The target is the FAD-binding FR-type domain of the electron transfer subunit of Bacillus anthracis dihydroorotate dehydrogenase B (NAD(+)).

Target sequence: MQKQNMIVVNQKEIAKNIYELVLQGTLVQQMNEPGQFVHIKVAEGIAPLLRRPISICNVDQEKNEFTMLYRAEGQGTKTLATRKQGEMVDVLGPLGHGFPV

Starting antibody Fv, with heavy chain (HC) and light chain (LC) each numbered sequentially: VH: EVQLVESGGGLVQPGGSLRLSCAASGFTLNFVIINWVRQAPGKGLEWVGEITILGDDVTTHYAESVKGRFTISRDDSKNSLYLQMNSLKTEDTAVYYCARLALNIFNYPGYDGNLGPWGQGTTVTVSS VL: DIVMTQTPLSLSVTPGQPASISCKSSQSLVTDSGTQRLNWVLQKPGQSPQRLIYEVSNRASGVPDRFSGSGSGTDFTLKISRVEAEDVGVYYCMQTTGNSTFGQGTKLEIK

The two are predicted to dock like this:
Amino acid sequence: MQKQNMIVVNQKEIAKNIYELVLQGTLVQQMNEPGQFVHIKVAEGIAPLLRRPISICNVDQEKNEFTMLYRAEGQGTKTLATRKQGEMVDVLGPLGHGFPV
Amino acid sequence: EVQLVESGGGLVQPGGSLRLSCAASGFTLNFVIINWVRQAPGKGLEWVGEITILGDDVTTHYAESVKGRFTISRDDSKNSLYLQMNSLKTEDTAVYYCARLALNIFNYPGYDGNLGPWGQGTTVTVSS
Amino acid sequence: DIVMTQTPLSLSVTPGQPASISCKSSQSLVTDSGTQRLNWVLQKPGQSPQRLIYEVSNRASGVPDRFSGSGSGTDFTLKISRVEAEDVGVYYCMQTTGNSTFGQGTKLEIK
């Protein structure tokens, strides 16, 4: 588990208030189990309550990219939804166990 | 292959209840939006509602014509969804489909081929 | 809810001739990211609906290139450059910008 500022590759609204966010960074190499999640910083500061848990949807380790699908319903996630390609997002993780299969 | 299969349709009287099932195979019911869509005899397609599953974030939305009467739920152990229909009216008579109407979220080969299986439908008849 | 209006509601076409179907939405389908979640669905006789076009102009897997979609904002069009016998059925436009809604359908028949 580590903290990394990751680059926005793309973000789009895929359904009402639901966003697909693709992030790039070497942290993706630690994302190897289905059902893992990250904590995304959605406000300034260092307090843990400034982060939101968001599930990892897809991982591409060849490109160092991962995808999140999330709902932009709170002020923090609405701010996250305004991030554009090339901007940075503070990511803490990966967290959690994979689902047993 | 990616598949959705509806079941549970039948004949029911007005005011009755019925539970439809939508069983998924070839994919898990996670990071998807599944829609219930109906088609009354000789009519067009009508959206009934949706369930959105984003990991632990699960939400539902309904058409105004069914809100308060219909409920979508899931059973992860059976990789299935349910449409609970209460206080049925003759206007609810239709073939009911479940459909994955997801956009092409991932730009990978073969992902378009996994988009949008529609089930074969299950018929609900609400009649005295 | 966003109302989708299709024209015509019925279309009779000689094989090999083009066909065009219009779909208008009651409000713009352009999202903040610039995407437009406007789709076309085909229901062939006796069959379940199937995806034809997604995000205005992208053909679903296995859809022939004689099908094309275009448009922006509130005005969208599905075109078939040369209608074939297997193209008969009812065509629906559908949006997923808000709660999903369908147009009334356009029945395409062969003359």

Every structure and outcome here comes from computational prediction, with nothing measured in a lab.

## Mutant 1

What happens when the starting design takes HC G55S in CDR-H2 and LC E55Q in CDR-L2?

Prediction: It ranks worse, so the start remains the running best. Beforehand, HC G55 grazes target S55 and LC E55 forms a salt bridge with target K12. Glutamine lacks the charge for that bridge, a plausible cost, but the mutant's pose is too uncertain to blame either mutation.

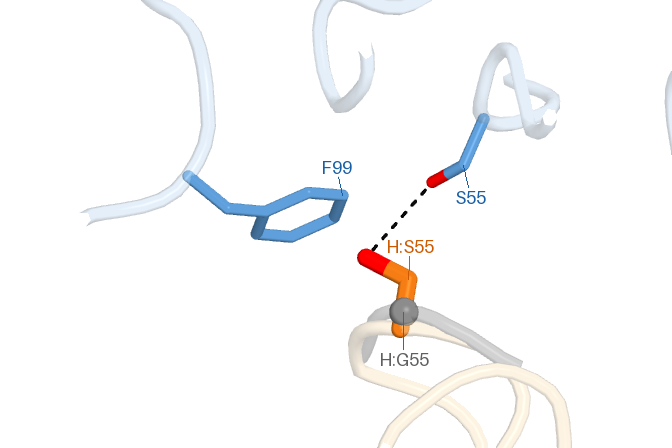
HC G55S near target S55 and F99, with the old residue gray, the new one orange and the target blue. In every panel, a dashed line is a polar contact in that particular model; the description keeps to bonds found in a majority of the models.

## Mutant 2

How do HC F106Y and HC Y108A in CDR-H3 fare with LC S33F in CDR-L1?

Prediction: The mutant is a far poorer predicted binder and is dropped. In the running best, HC F106 and LC S33 only brush target E20 and E13, respectively, while HC Y108 packs against and hydrogen-bonds to target N58. Removing that tyrosine ring may matter, although there is no reliable pose to check.

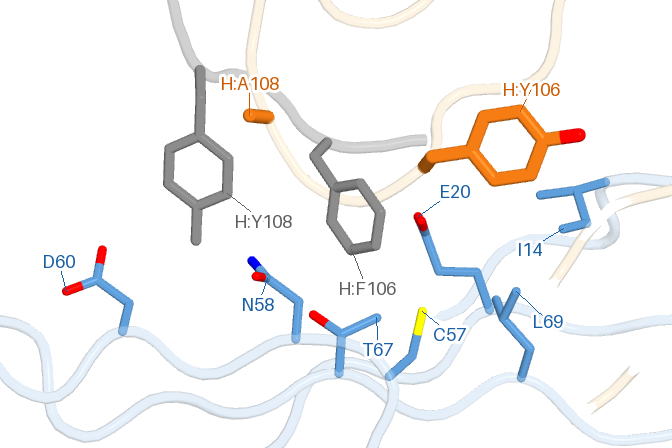
HC F106Y and HC Y108A with target residues including E20, C57 and N58.

## Mutant 3

What follows from combining HC F31Y in CDR-H1, HC D57Q in CDR-H2 and LC S33Q?

Prediction: It underperforms in silico, and the start stays. Originally, HC F31 lies against target S55, C57 and L69, and HC D57 makes a salt bridge with target R71. Adding a hydroxyl to a largely nonpolar contact or neutralizing the bridge could each hurt, but the mutant cannot be placed with confidence.

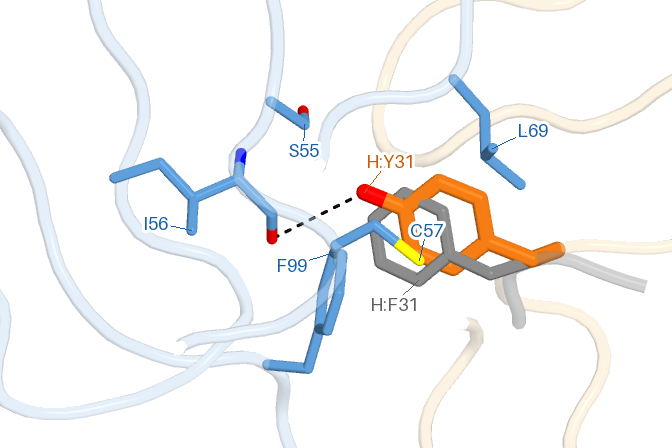
HC F31Y beside target S55, C57 and L69.

## Mutant 4

What does HC F106N do by itself?

Prediction: It is predicted to bind more tightly and becomes the running best. Where phenylalanine hardly meets target E20, asparagine makes a backbone hydrogen bond to it. A smaller, polar residue may settle more easily beside this charged strand. The gain comes even though HC I105 stops packing against target E20 and LC E55 loses its bridge to target K12.

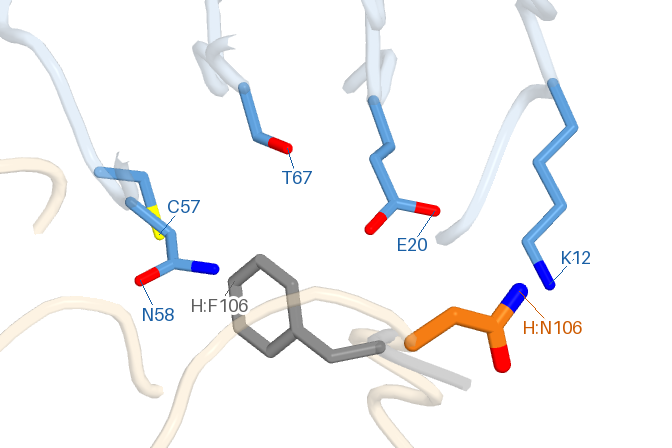
HC F106N near target K12, E20 and N58.

## Mutant 5

Next door in CDR-H3, what is the effect of HC N107T?

Prediction: Predicted binding is essentially unchanged, and the asparagine stays. Its backbone hydrogen bond to target N58 gives way to glancing contacts with target E20, N58 and T67. That bond appears dispensable, at least with another small polar residue in place.

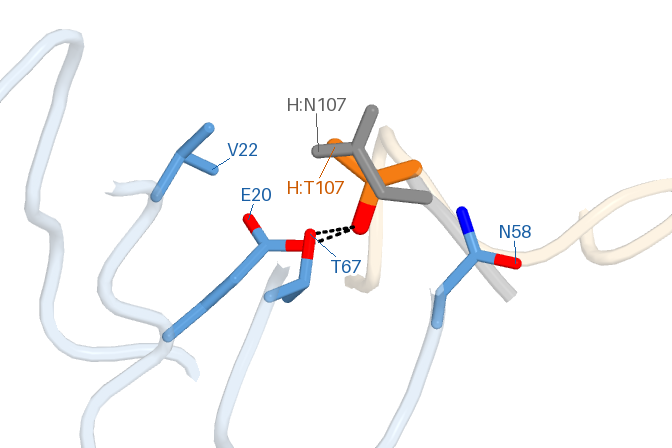
HC N107T among target E20, V22, N58 and T67.

## Mutant 6

How does the running best respond to HC G55I?

Prediction: Predicted binding is reduced, so glycine is retained. Isoleucine packs against target S55 and F99, which glycine only skims, and HC N30 also gains packing with target F99. These added contacts do not explain the loss. One possibility is that a bulky side chain strains the CDR-H2 loop.

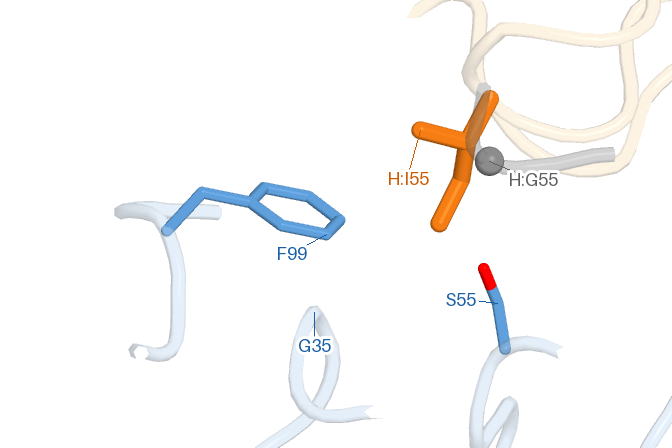
HC G55I beside target G35, S55 and F99.

## Mutant 7

What if HC G55F is paired with HC I33H in CDR-H1?

Prediction: The pair ranks far worse, and neither is kept. Phenylalanine rests against target S55 and F99, as isoleucine does in mutant 6. At HC 33, histidine keeps a faint contact with target A15 but loses the one with I18. Bulk at HC 55 may again be costly, though the more polar histidine could also contribute.

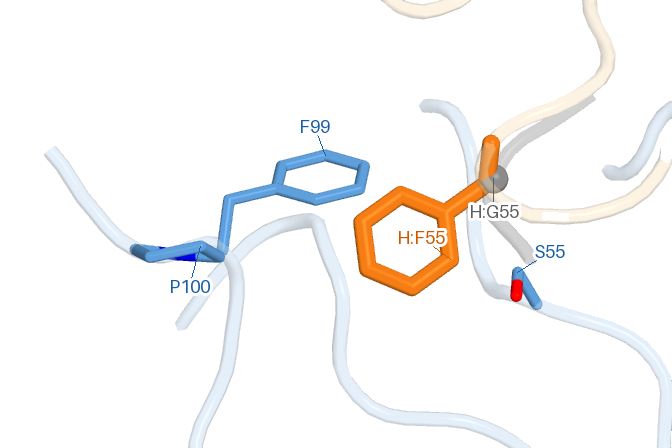
HC G55F near target S55, F99 and P100.

## Mutant 8

Where does LC S33E rank when tested alone?

Prediction: It is predicted to bind more weakly, and serine stays. Serine scarcely reaches target E13, whereas glutamate packs against target K12 and E13 and hydrogen-bonds to the E13 backbone. This brings negative charges close together, and their repulsion probably outweighs the new contacts.

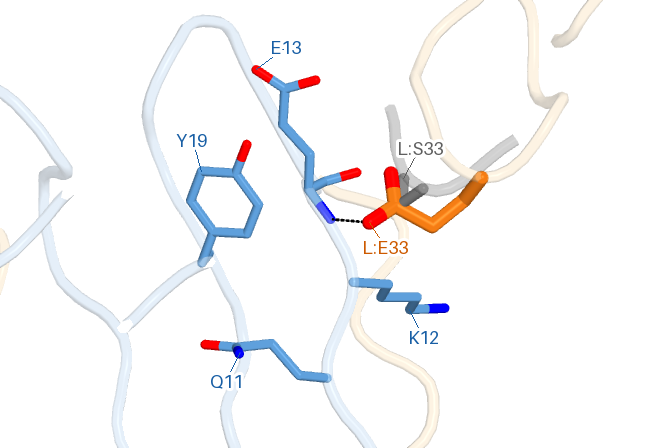
LC S33E beside target K12 and E13.

## Mutant 9

In CDR-L3, what comes of LC T97N with LC G98E?

Prediction: The mutant ranks about the same and is not carried forward. Both original residues lightly touch target K16. LC N97 still does, while LC E98 packs against it and forms a salt bridge. CDR-H3 gains contacts too, so the contacts leave the tie unexplained. Exposed salt bridges often yield little because water already solvates the charges well.

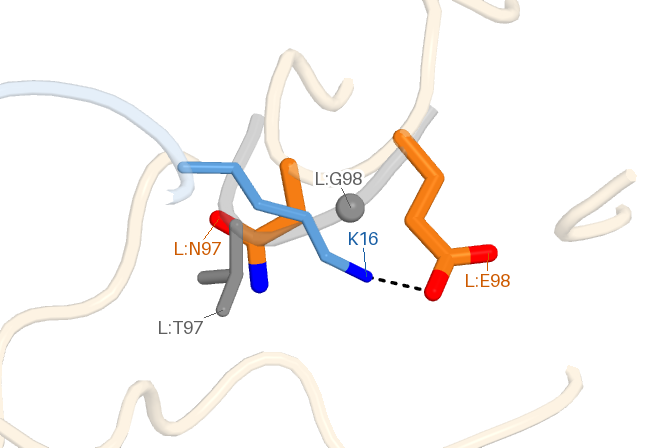
LC G98E and LC T97N with target K16.

## Mutant 10

How does HC D57L perform together with HC N107F?

Prediction: This is a poorer predicted binder, and the running best holds. Leucine gives up the salt bridge to target R71, although HC T52 gains a hydrogen bond there. Phenylalanine trades the backbone hydrogen bond to target N58 for packing against C57, and HC N106 loses its backbone bond to target E20. Lost polar pairing at either site could be responsible.

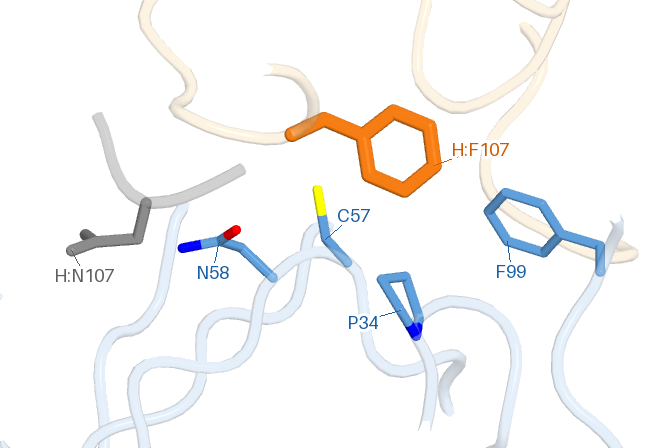
HC N107F near target C57 and N58, with the old binder overlaid on the new pose.

## Mutant 11

What does a larger side chain in CDR-H3, HC I105W, bring?

Prediction: Predicted binding stays about level, so isoleucine remains. Isoleucine packs against target L69, and tryptophan extends that to I14, E20, C57 and N58. The site apparently has room for the ring, but wider contact alone is a poor guide to ranking.

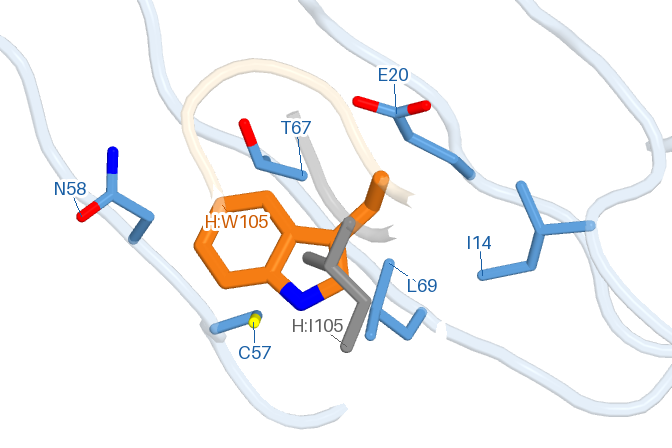
HC I105W among target I14, E20, C57, N58 and L69.

## Mutant 12

What is the result of LC R37F in CDR-L1?

Prediction: It outperforms the running best in silico and replaces it. Arginine's hydrogen bond to the target E13 backbone is exchanged for packing along target E13, I14 and A15. A flat, nonpolar ring plausibly suits this partly hydrophobic strand. In addition, LC S33 now packs against target E13, and LC E55 regains its bridge to target K12.

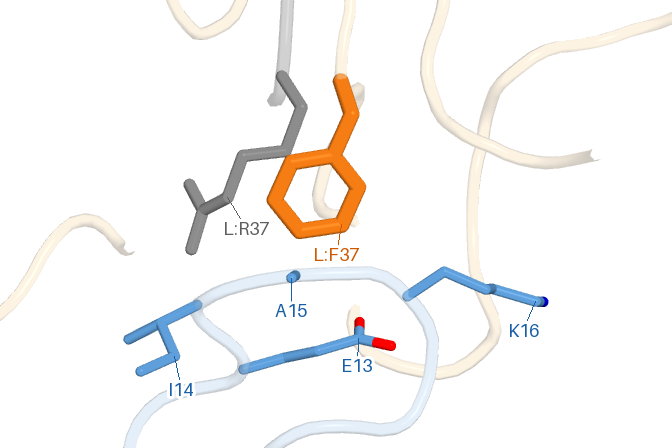
LC R37F alongside target E13, I14, A15 and K16.

## Mutant 13

Back in CDR-H2, how does HC G55P compare?

Prediction: It ranks roughly level, and glycine stays. Proline packs against target L69, HC D56 gains hydrogen bonds to target S55, and HC L54 meets target R71, while HC F31 loses its packing with target S55. These shifts may cancel. The compact proline is tolerated, which suggests that glycine's flexibility is not essential.

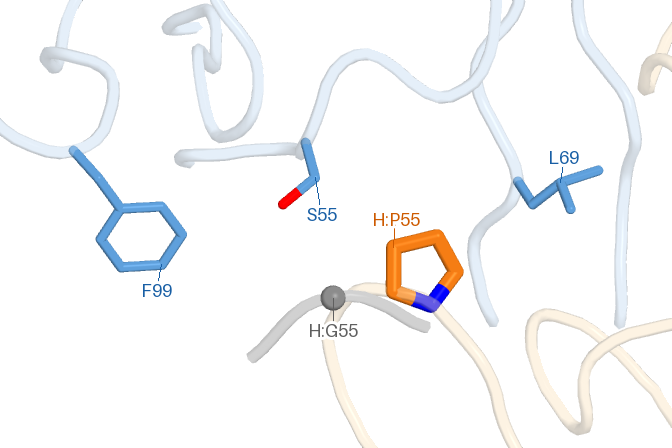
HC G55P near target S55, L69 and F99.

## Mutant 14

What happens with HC Y108L in CDR-H3 plus LC T35K in CDR-L1?

Prediction: Predicted binding is improved, and both join the running best. By this stage HC Y108 only brushes target V22, N58 and T67, whereas leucine packs against C57. LC 35 grazes target E13 before and after. HC N104 gains a backbone hydrogen bond to target K12 as LC E55 loses its bridge. Leucine's nonpolar fit is a possible explanation, but neither mutation is tested alone.

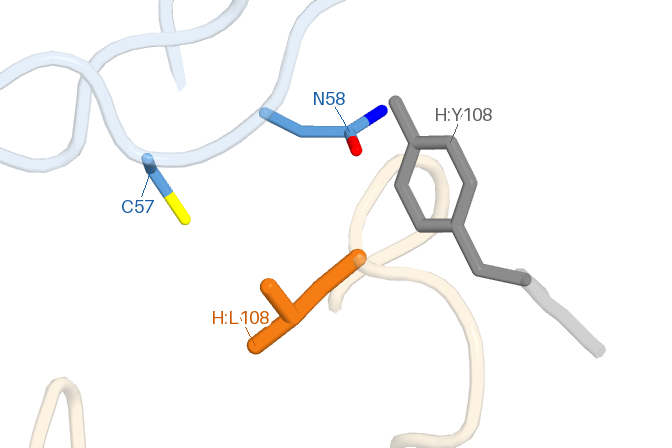
HC Y108L beside target C57 and N58, with the old binder overlaid on the new pose.

## Mutant 15

How do HC F31V, HC L103V in CDR-H3 and LC G98N act together?

Prediction: The mutant is predicted to bind far more weakly and is set aside. HC V31 still meets target C57 and L69 but no longer packs against S55. HC V103 keeps the contact with target I14, and LC 98 still has no stable partner. Elsewhere, LC F37 loses packing with target K16 while HC L54 gains it with R71. The smaller valines may fill the interface less well.

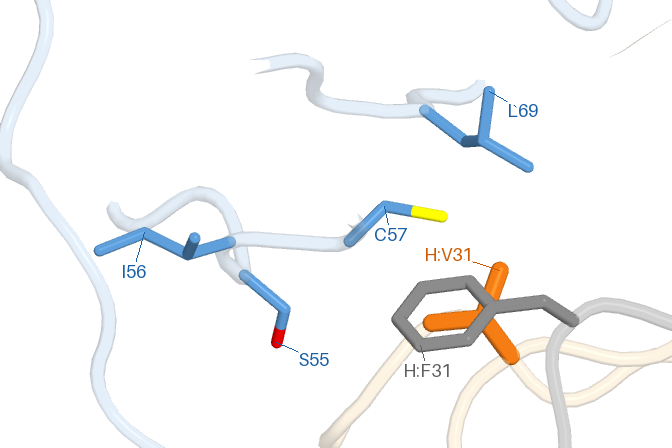
HC F31V beside target S55, C57 and L69.

## Mutant 16

What is the combined effect of HC D56I, HC L101Q and HC N106E?

Prediction: It ranks better, and all three are kept. HC D56 only skims target S55, whereas isoleucine makes a backbone hydrogen bond to it and packs against the hydrophobic target F37 and P53. HC 101 goes from no stable contact to brushing target A15. At HC 106, glutamate turns asparagine's hydrogen bond with target K12 into a salt bridge with packing, preserving the backbone bond to E20. Both HC I56 and HC E106 look chemically well matched, but their contributions cannot be separated.

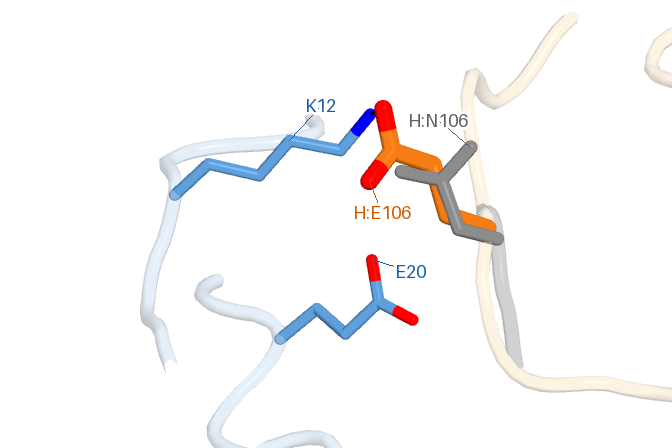
HC N106E with target K12 and E20.

## What the predictions favor

Mutant 16 is the overall best and ranks far better than the start. It carries HC D56I, L101Q, F106E (by way of asparagine) and Y108L, with LC T35K and R37F.

Its sequence: VH: EVQLVESGGGLVQPGGSLRLSCAASGFTLNFVIINWVRQAPGKGLEWVGEITILGIDVTTHYAESVKGRFTISRDDSKNSLYLQMNSLKTEDTAVYYCARQALNIENLPGYDGNLGPWGQGTTVTVSS VL: DIVMTQTPLSLSVTPGQPASISCKSSQSLVTDSGKQFLNWVLQKPGQSPQRLIYEVSNRASGVPDRFSGSGSGTDFTLKISRVEAEDVGVYYCMQTTGNSTFGQGTKLEIK

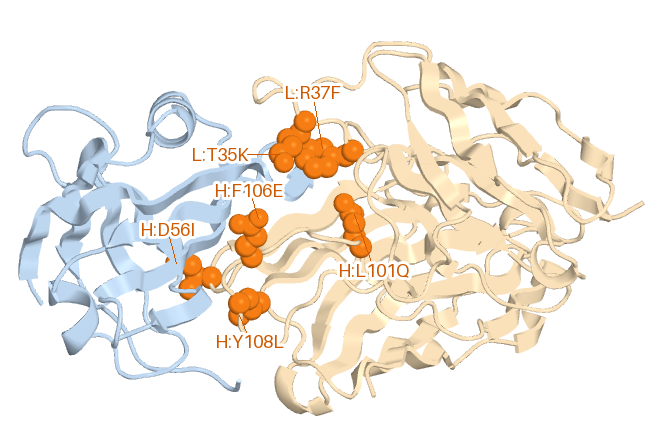
The final complex, with the target pale blue, the binder pale orange and side chains that differ from the start as orange spheres.

In this confidently modelled interface, the predictions favor nonpolar side chains over the target's strands. Aromatic HC F31 covers target S55, C57 and L69, and LC F37 lies along target E13 to K16. Aliphatic residues fill in around them: HC L54 against target I18, L69 and Y70, HC I56 against target F37 and P53, HC I105 against target I14, and HC L108 against target C57.

They also favor matched polar partners. Acidic HC D57 and HC E106 pair with target R71 and K12, respectively. Small neutral residues supply hydrogen bonds: HC T59 to target R71, HC N107 to target E20 and N58, and LC T31 and LC S33 to target E13.

The predictions argue against a negative charge at LC 33 and bulk at HC 55. Less certainly, since the evidence comes from combined mutations, they discourage replacing HC F31, removing the charge of HC D57 or trimming HC 108 to alanine. Extra contacts alone do not ensure tighter predicted binding.